The target was the murein DD-endopeptidase MepS/murein LD-carboxypeptidase from Microbulbifer.

Target sequence: MYKKLLPTLLLTAMASGCSLAPYQGAPVEDSVPQIEGKELQPGAPDSDQLKQKLYSQHQEWKGIPYRLGGLSKRGIDCSGLVYTTYRDHLGIELPRTTRYQAQVGTSIRRSDLRTGDLVFFKTGHKVRHVGIYLEDGKFFHASTSKGVTISRLDGYYWRDRYWQARRVDLDSYGLAMGK

Starting minibinder sequence: DPEFEDSMLSLISFIAFIYFGGRDHPMSPEQLKELIRQAFQYYFPDNPPVRNVSDEVLDKFVALLIEFRKNPPSEKKLKESIRALFRYYFVYNQ

This is the structural model for those sequences.
Amino acid sequence: MYKKLLPTLLLTAMASGCSLAPYQGAPVEDSVPQIEGKELQPGAPDSDQLKQKLYSQHQEWKGIPYRLGGLSKRGIDCSGLVYTTYRDHLGIELPRTTRYQAQVGTSIRRSDLRTGDLVFFKTGHKVRHVGIYLEDGKFFHASTSKGVTISRLDGYYWRDRYWQARRVDLDSYGLAMGK
Amino acid sequence: DPEFEDSMLSLISFIAFIYFGGRDHPMSPEQLKELIRQAFQYYFPDNPPVRNVSDEVLDKFVALLIEFRKNPPSEKKLKESIRALFRYYFVYNQ
């Protein structure tokens, strides 16, 4: 369990479920109509563009070893990979740590996962893991044994550790960050 | 000390995580040792005796994980074994 998440969870439980205010009013993302046969200039990329960016990130970083606190091609941790991916491909500066990444955007039900959503796992006492959802039950993350890789949500280890998912609103989050 | 206990539980959980996360792609003893060293440094940054864990002690943690590959334990059993090894070197022999 995360030491810092334990107090946050207790406060949330004491506050009776209204403490997650970022849910409401999430701006439209993939429901924005696409102009068929013509690519729009950037704002939020469409689902196919986002998928291409994430697979490109995977190709660039695959096999890079896991390193606690790491943020470079010499080694990177799970939240570091999420941080660099969003910064480098989407121009969005997320918080650096898994704890704070678990609080961004809006809460997403597992059945509503879309490409780009952050998926979180409880992997031990105040130990959390994060990855980026791709498609078809797959997520992109830094594995301790494989380095940067793609794994499945229904994999033996991950299926029983799934905690939550968060959607970063690419338009509203970028505007709110003032970038 | 609640901060020490919290750091110890986090370390134990991370070591269990690298054991189970590597079941289908086993890490070498050297890879395990490096990750475990990093965890000691990460979770105990302000405790030099623990942060500066010796190679000999790290080898004991690695040997524990390697031995468990022969007869994989429950998560509970693994954590209890890691905790016992940690307490032996850093609580009872400090």

All structures, and all judgments of whether a mutation strengthened, weakened or preserved binding, were computed rather than measured.

## Variant 1: positions 14 and 38

The first variant changed binder phenylalanine 14 to tyrosine and glutamine 38 to phenylalanine. Phe14, in helix 1, had rested against target Tyr66 and Leu68. Gln38, in helix 2, had touched target Arg67 and hydrogen-bonded to the backbone of target Leu68.

With these mutations, the binder was expected to bind less tightly, so the starting design remained the parent sequence. The variant could not be placed reliably on the target. Either a hydroxyl in a hydrophobic contact or the loss of the hydrogen-bonding amide could have been responsible.

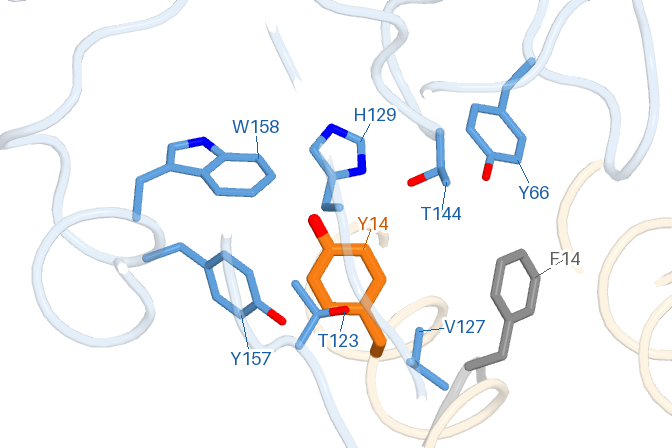
Phenylalanine 14 to tyrosine, overlaid on the parent's pose, with the old side chain gray, the new one orange and target residues, including Tyr66, His129 and Thr144, blue. Each close-up shows one of several predicted models, with close polar atoms joined by dashes; the discussion ignores those that don't recur across predictions.

## Variant 2: position 38

Binding was evaluated for glutamine 38 to valine alone, at the same contact with target Arg67 and Leu68. The mutation was predicted to hurt binding and was dropped. No dependable bound structure emerged, but valine's short, branched side chain cannot form hydrogen bonds, which may explain the loss.

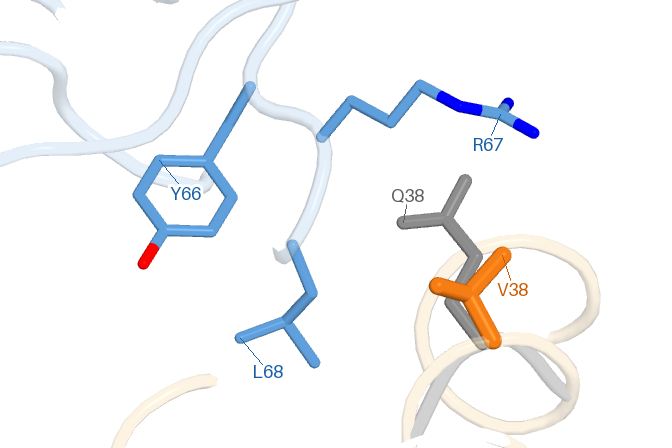
Glutamine 38 to valine, overlaid on the parent's pose beside target Tyr66, Arg67 and Leu68.

## Variant 3: positions 6 and 35

This variant combined aspartate 6 to threonine with leucine 35 to asparagine. Binder Asp6, in helix 1, had formed a hydrogen bond to target His125 and a salt bridge with target Lys126. Binder Leu35, in helix 2, had lain against target Tyr66 and Thr144.

In the model, the pair rendered the binder less sticky toward the target, and it was discarded. Its placement was uncertain. Removing a charge and making a hydrophobic contact polar were both plausible costs.

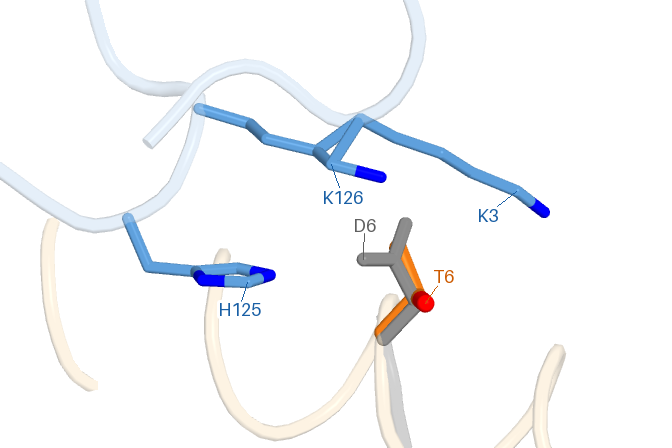
Aspartate 6 to threonine, overlaid on the parent's pose near target His125 and Lys126.

## Variant 4: position 27

Methionine 27 to glutamine altered a residue that had touched target Ser145 from the loop between the binder's first two helices.

With this mutation, the binder was expected to bind much more tightly, and it became the parent sequence. Gln27 still touched target Ser145, while the binder shifted and its Ile18 lost contact with target Thr144. An amide probably suited this polar target loop better than methionine did, though the contacts did not explain so large a gain.

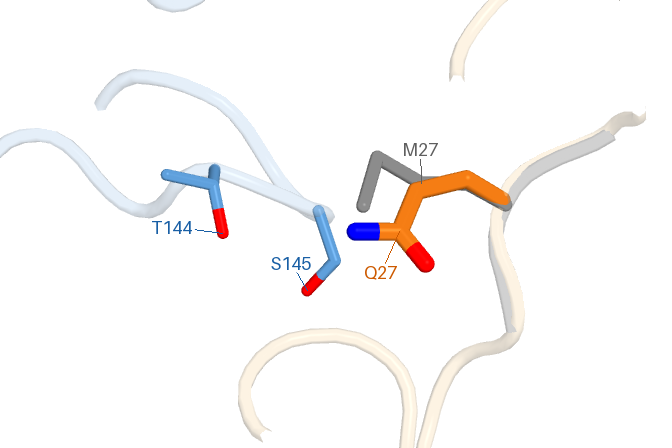
Methionine 27 to glutamine near target Thr144 and Ser145, with the old binder overlaid on the new pose.

## Variant 5: positions 9 and 27

Leucine 9 to glutamine, in helix 1, accompanied the reversal of glutamine 27 to methionine. The old residues had touched target His125 and Ser145, respectively.

Binding was evaluated for the pair, which was predicted to hurt it greatly, and neither was kept. Both contacts survived, but the binder moved and its Gly21 backbone lost a hydrogen bond to target Ser145. This fitted a preference for glutamine at 27, although Gln9 may also have contributed.

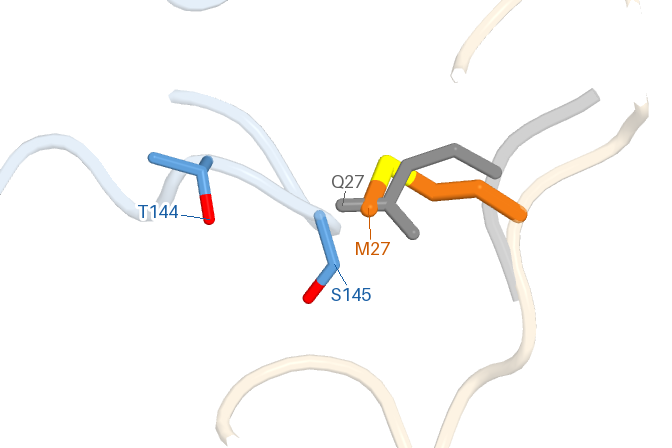
Glutamine 27 to methionine beside target Thr144 and Ser145.

## Variant 6: positions 45 and 49

The mutations were proline 45 to valine, in a binder loop, and proline 49 to alanine, in helix 3. Neither proline had made lasting contact with the target.

As modelled, they left the binder about as sticky as before, and the parent sequence stayed. Neither replacement engaged the target, and the rigidity of these prolines appeared to matter little.

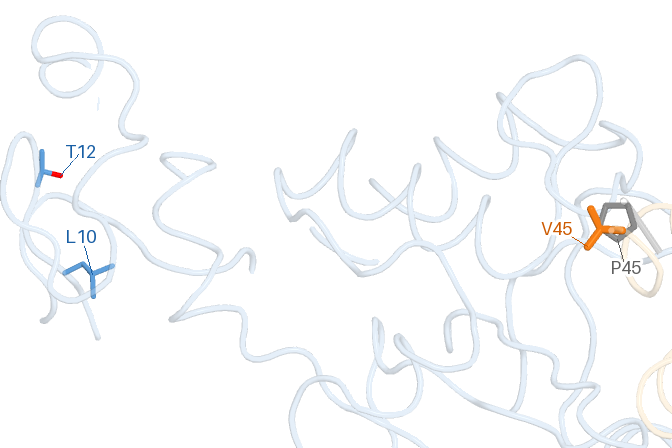
Proline 45 to valine, with target Leu10 and Thr12.

## Variant 7: positions 7 and 24

Serine 7 to threonine, in helix 1, came with aspartate 24 to glutamate, in the following loop. Neither old residue touched the target consistently in the parent sequence, although Asp24 had formed a salt bridge with target Lys146 in the starting design.

With both mutations, the binder was expected to bind far more tightly, and both were carried forward. The binder settled differently, yet neither new residue gained a stable partner, so the contacts did not explain the improvement.

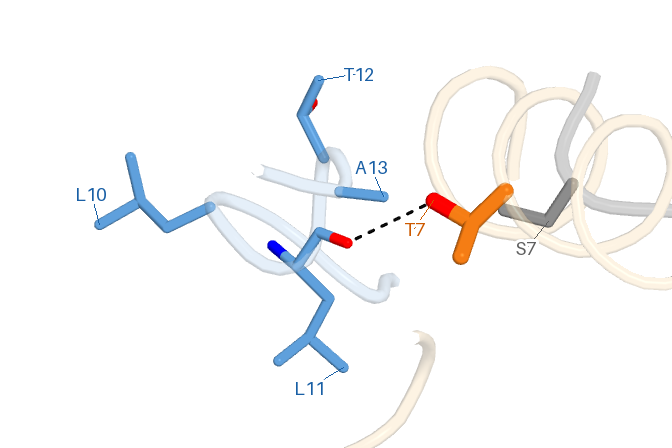
Serine 7 to threonine, with target Leu10, Leu11, Thr12 and Ala13.

## Variant 8: position 46

Aspartate 46 to asparagine neutralized a binder loop residue that had no regular partner on the target.

In the binding prediction, it neither helped nor hurt appreciably, and it was not adopted. The pose changed, but Asn46 likewise made no lasting contact, suggesting that this charge was unimportant.

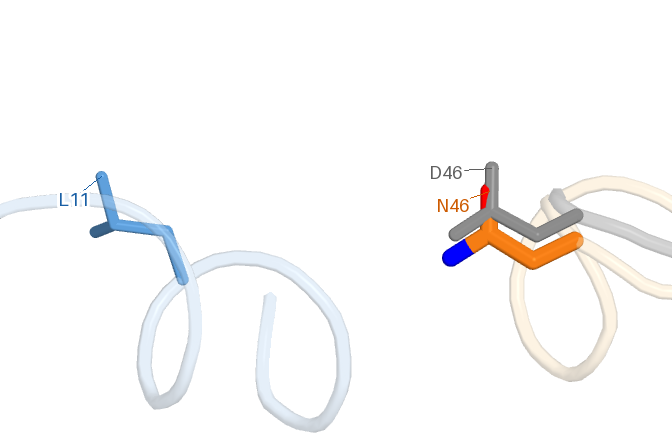
Aspartate 46 to asparagine, with target Leu11.

## Variant 9: positions 3 and 34

This variant changed glutamate 3 to glutamine and glutamate 34 to phenylalanine. Binder Glu3, in helix 1, had grazed target Thr8, while binder Glu34, in helix 2, had formed a salt bridge with target Arg67.

In the model, the mutations made the binder less sticky toward the target, and they were set aside. In an altered pose, Gln3 had no stable contact and Phe34 leaned on target Arg67. The ring may have been a poor substitute for the charge pair, but its effect was not isolated.

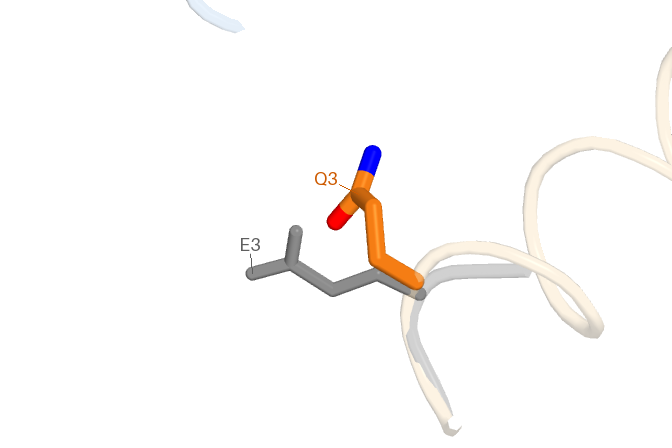
Glutamate 3 to glutamine, with the old binder overlaid on the new pose.

## Variant 10: positions 34 and 38

Glutamate 34 to isoleucine and glutamine 38 to methionine both lay in helix 2. Both old residues had contacted target Arg67, and Gln38 had also hydrogen-bonded to the target's Leu68 backbone.

With this pair, the binder was expected to bind less tightly, and the parent sequence was retained. The binder shifted, leaving Ile34 without a regular partner and Met38 against target Arg67 and Leu68. Nonpolar packing apparently did not make up for the lost salt bridge and hydrogen bond.

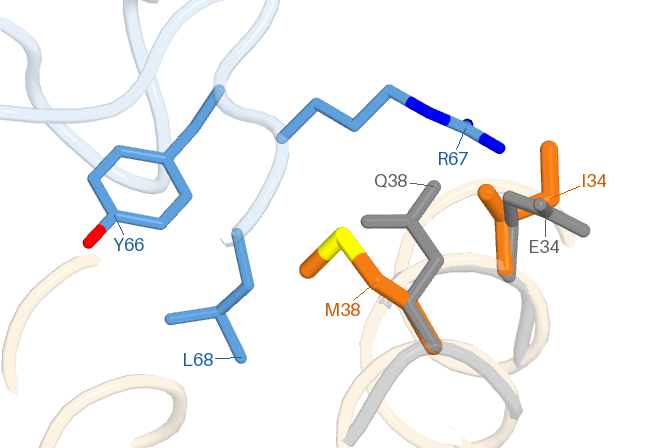
Glutamine 38 to methionine and glutamate 34 to isoleucine near target Tyr66, Arg67 and Leu68, with the old binder overlaid on the new pose.

## Variant 11: positions 35 and 87

Leucine 35 to valine was paired with arginine 87 to glycine. Binder Leu35 had sat against target Tyr66 and Thr144, whereas Arg87, in helix 5, had no persistent target contact.

Binding was evaluated for the combination, which was predicted to hurt it severely, and it was dropped. Val35 held neither of leucine's contacts. The repositioned binder gained a hydrogen bond from its Tyr42 to the target's Leu20 backbone, but lost the salt bridge to target Arg67 and the hydrogen bond to target Leu68. Valine may have been too short, and glycine may have destabilized helix 5.

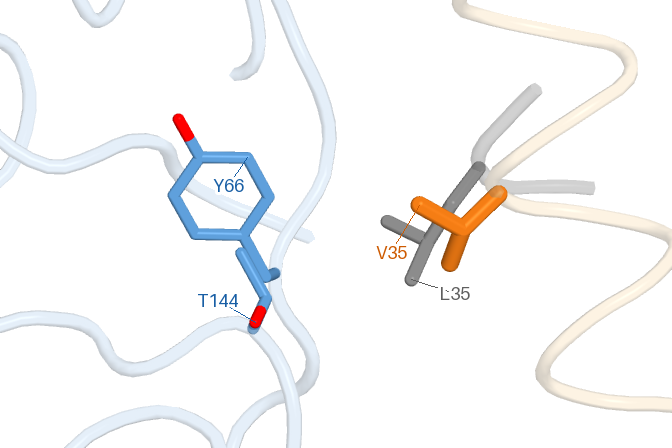
Leucine 35 to valine beside target Tyr66 and Thr144.

## Variant 12: position 13

Serine 13 to aspartate replaced a helix 1 residue that had nestled against target Gly124, His125 and Val127 and hydrogen-bonded to the His125 backbone.

The mutation rendered the modelled binder less sticky and was not kept. Asp13 preserved those contacts, but the binder moved and its Asp6 and Leu9 lost hold of target His125. A larger, charged side chain probably fitted here only at its neighbours' expense.

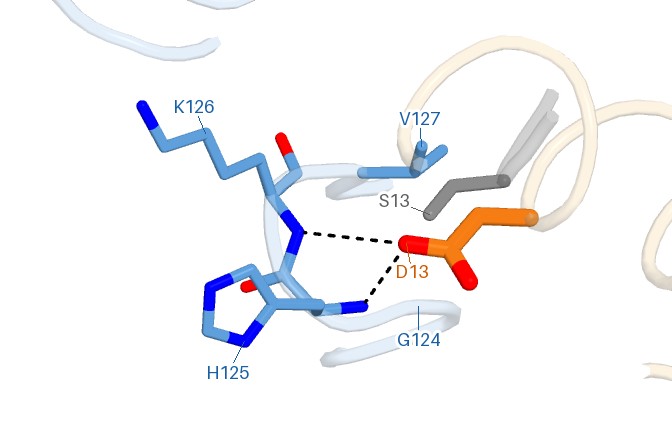
Serine 13 to aspartate beside target Gly124, His125, Lys126 and Val127.

## Variant 13: positions 13 and 39

Serine 13 to threonine, at the same contact with the target's His125 region, came with alanine 39 to leucine. Binder Ala39, in helix 2, had only brushed target Leu68.

With these mutations, the binder was expected to bind far less tightly, and both were discarded. No reliable pose was found. Each added bulk, so crowding at either site was a possible cause.

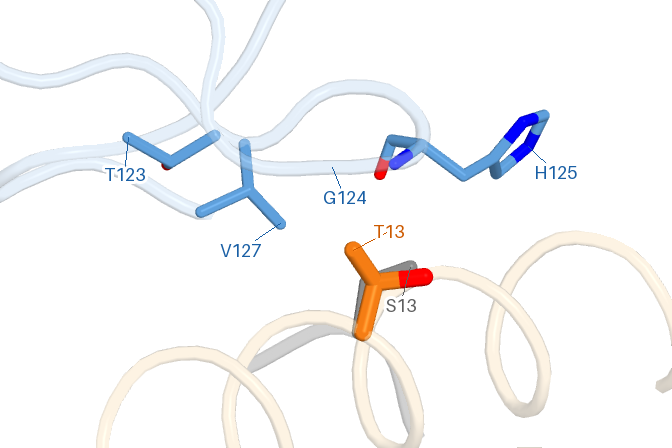
Serine 13 to threonine, overlaid on the parent's pose near target Thr123, Gly124, His125 and Val127.

## Variant 14: positions 3 and 38

The mutations were glutamate 3 to threonine and glutamine 38 to tryptophan. Binder Glu3 had lightly touched target Thr8, and binder Gln38 had engaged target Arg67 and Leu68.

When binding was computed, the pair hurt it greatly, and the parent sequence stayed. Thr3 made no lasting contact, and Trp38 touched target Arg67 without bonding to Leu68. In the shifted pose, binder Asp6 no longer packed against target His125, binder Gln27 lost a hydrogen bond to the target's Thr144 backbone, and binder Glu34 lost its salt bridge. The bulky indole may have displaced the binder.

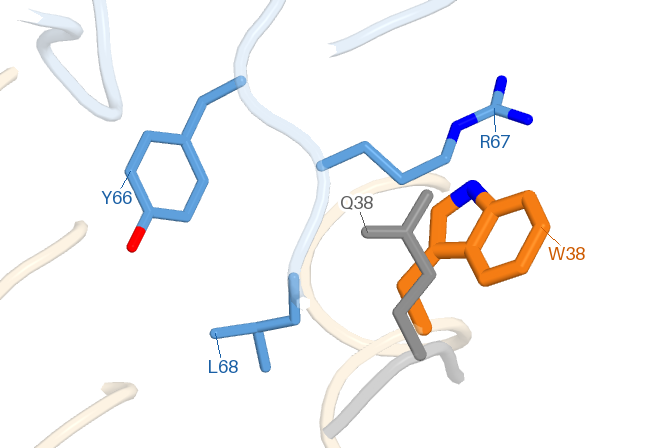
Glutamine 38 to tryptophan beside target Tyr66, Arg67 and Leu68.

## Variant 15: positions 4 and 10

Phenylalanine 4 to leucine and serine 10 to tyrosine both lay in helix 1. Phe4 had no regular target partner, while Ser10 had hydrogen-bonded to the backbone of target His125.

In the model, they made the binder much less sticky, and neither was kept. Leu4 remained unengaged, and Tyr10 lay against target Lys126 without the backbone bond. The binder shifted, and its Asp6 let go of target His125. Tyrosine was probably too long to place its hydroxyl where serine had.

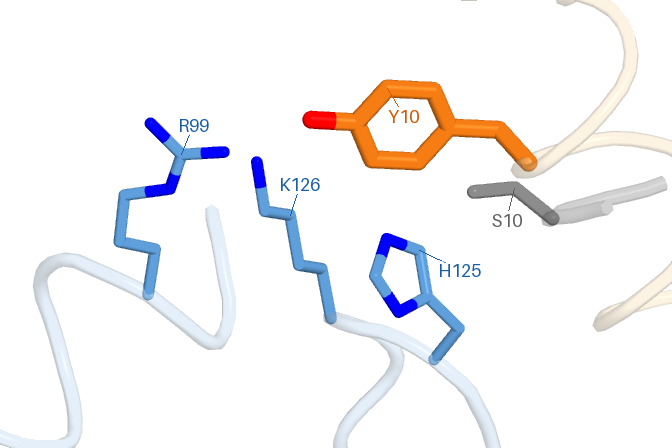
Serine 10 to tyrosine near target Arg99, His125 and Lys126.

## Variant 16: positions 6 and 38

This variant changed aspartate 6 to serine and glutamine 38 to asparagine. Binder Asp6 had hydrogen-bonded to target His125 and paired its charge with target Lys126. Binder Gln38 had touched target Arg67 and bonded to the Leu68 backbone.

With these mutations, the binder was expected to bind more tightly, and it became the parent sequence. Ser6 hydrogen-bonded to both target His125 and Lys126, while Asn38 kept glutamine's interactions and added packing against target Leu68. As the pose adjusted, binder Ile18 regained target Thr144, binder Ser13 stopped packing against target His125, and binder Glu34 lost its salt bridge. Shorter polar side chains may have allowed a closer fit, though neither mutation could be credited alone.

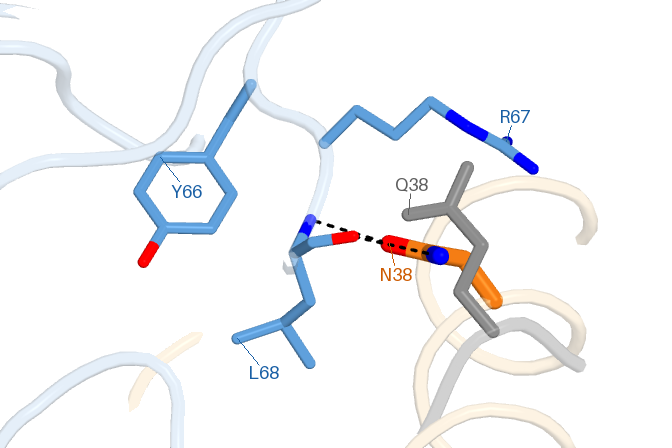
Glutamine 38 to asparagine beside target Tyr66, Arg67 and Leu68.

## Variant 17: position 39

Binding was evaluated for alanine 39 to tryptophan, at a helix 2 position that had just reached target Leu68. The mutation was predicted to hurt binding severely and was dropped. The binder could not be positioned with confidence, probably because there was no room for so large a ring.

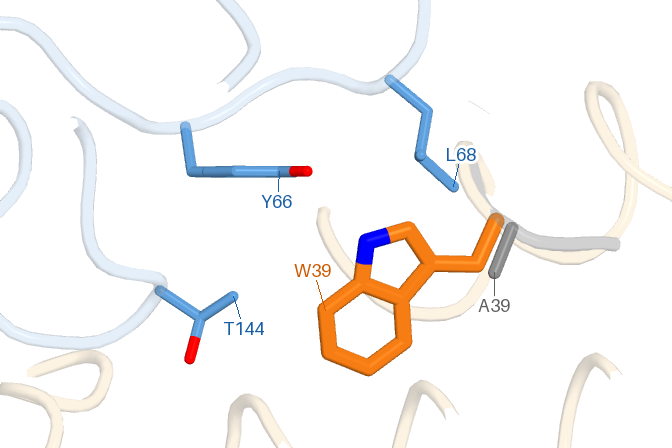
Alanine 39 to tryptophan, overlaid on the parent's pose near target Tyr66, Leu68 and Thr144.

## What the predictions favored

Variant 16 was the best design, with a confidently modelled interface and far better predicted binding than the start. It carried aspartate 6 to serine, serine 7 to threonine, aspartate 24 to glutamate, methionine 27 to glutamine and glutamine 38 to asparagine.

Final sequence: DPEFESTMLSLISFIAFIYFGGREHPQSPEQLKELIRNAFQYYFPDNPPVRNVSDEVLDKFVALLIEFRKNPPSEKKLKESIRALFRYYFVYNQ

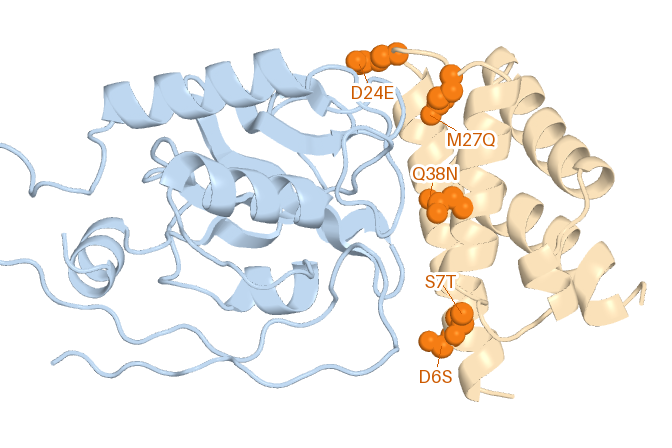
The final complex, with the target pale blue, the binder pale orange and side chains that differ from the start as orange spheres.

The predictions favored compact polar side chains that hydrogen-bonded to the target's loops, often to their backbone. Binder Ser6, Ser10 and Ser13 held target His125, binder Gln27 bonded to target Thr144, and binder Asn38 bonded to target Leu68. Binder Thr7 and Glu24 were favored as a pair, without an evident contact.

Hydrophobic side chains supplied the main packing: binder Phe14 and Leu35 around target Tyr66, binder Leu9 on target His125, and binder Phe17 among target Thr123, His129, Thr144, Tyr157 and Trp158. Phe17 was never mutated, so its importance was inferred from contacts alone, as was that of the salt bridge from binder Glu75 to target Arg161. The best design did without the salt bridges from binder positions 6 and 34.

The predictions argued against larger residues at binder positions 10, 13 and 39, methionine at 27, shorter or polar residues at 35, and hydrophobic or aromatic replacements for the amide at 38. Single mutations supported this at 13, 27, 38 and 39, while the evidence at 10 and 35 came only from pairs.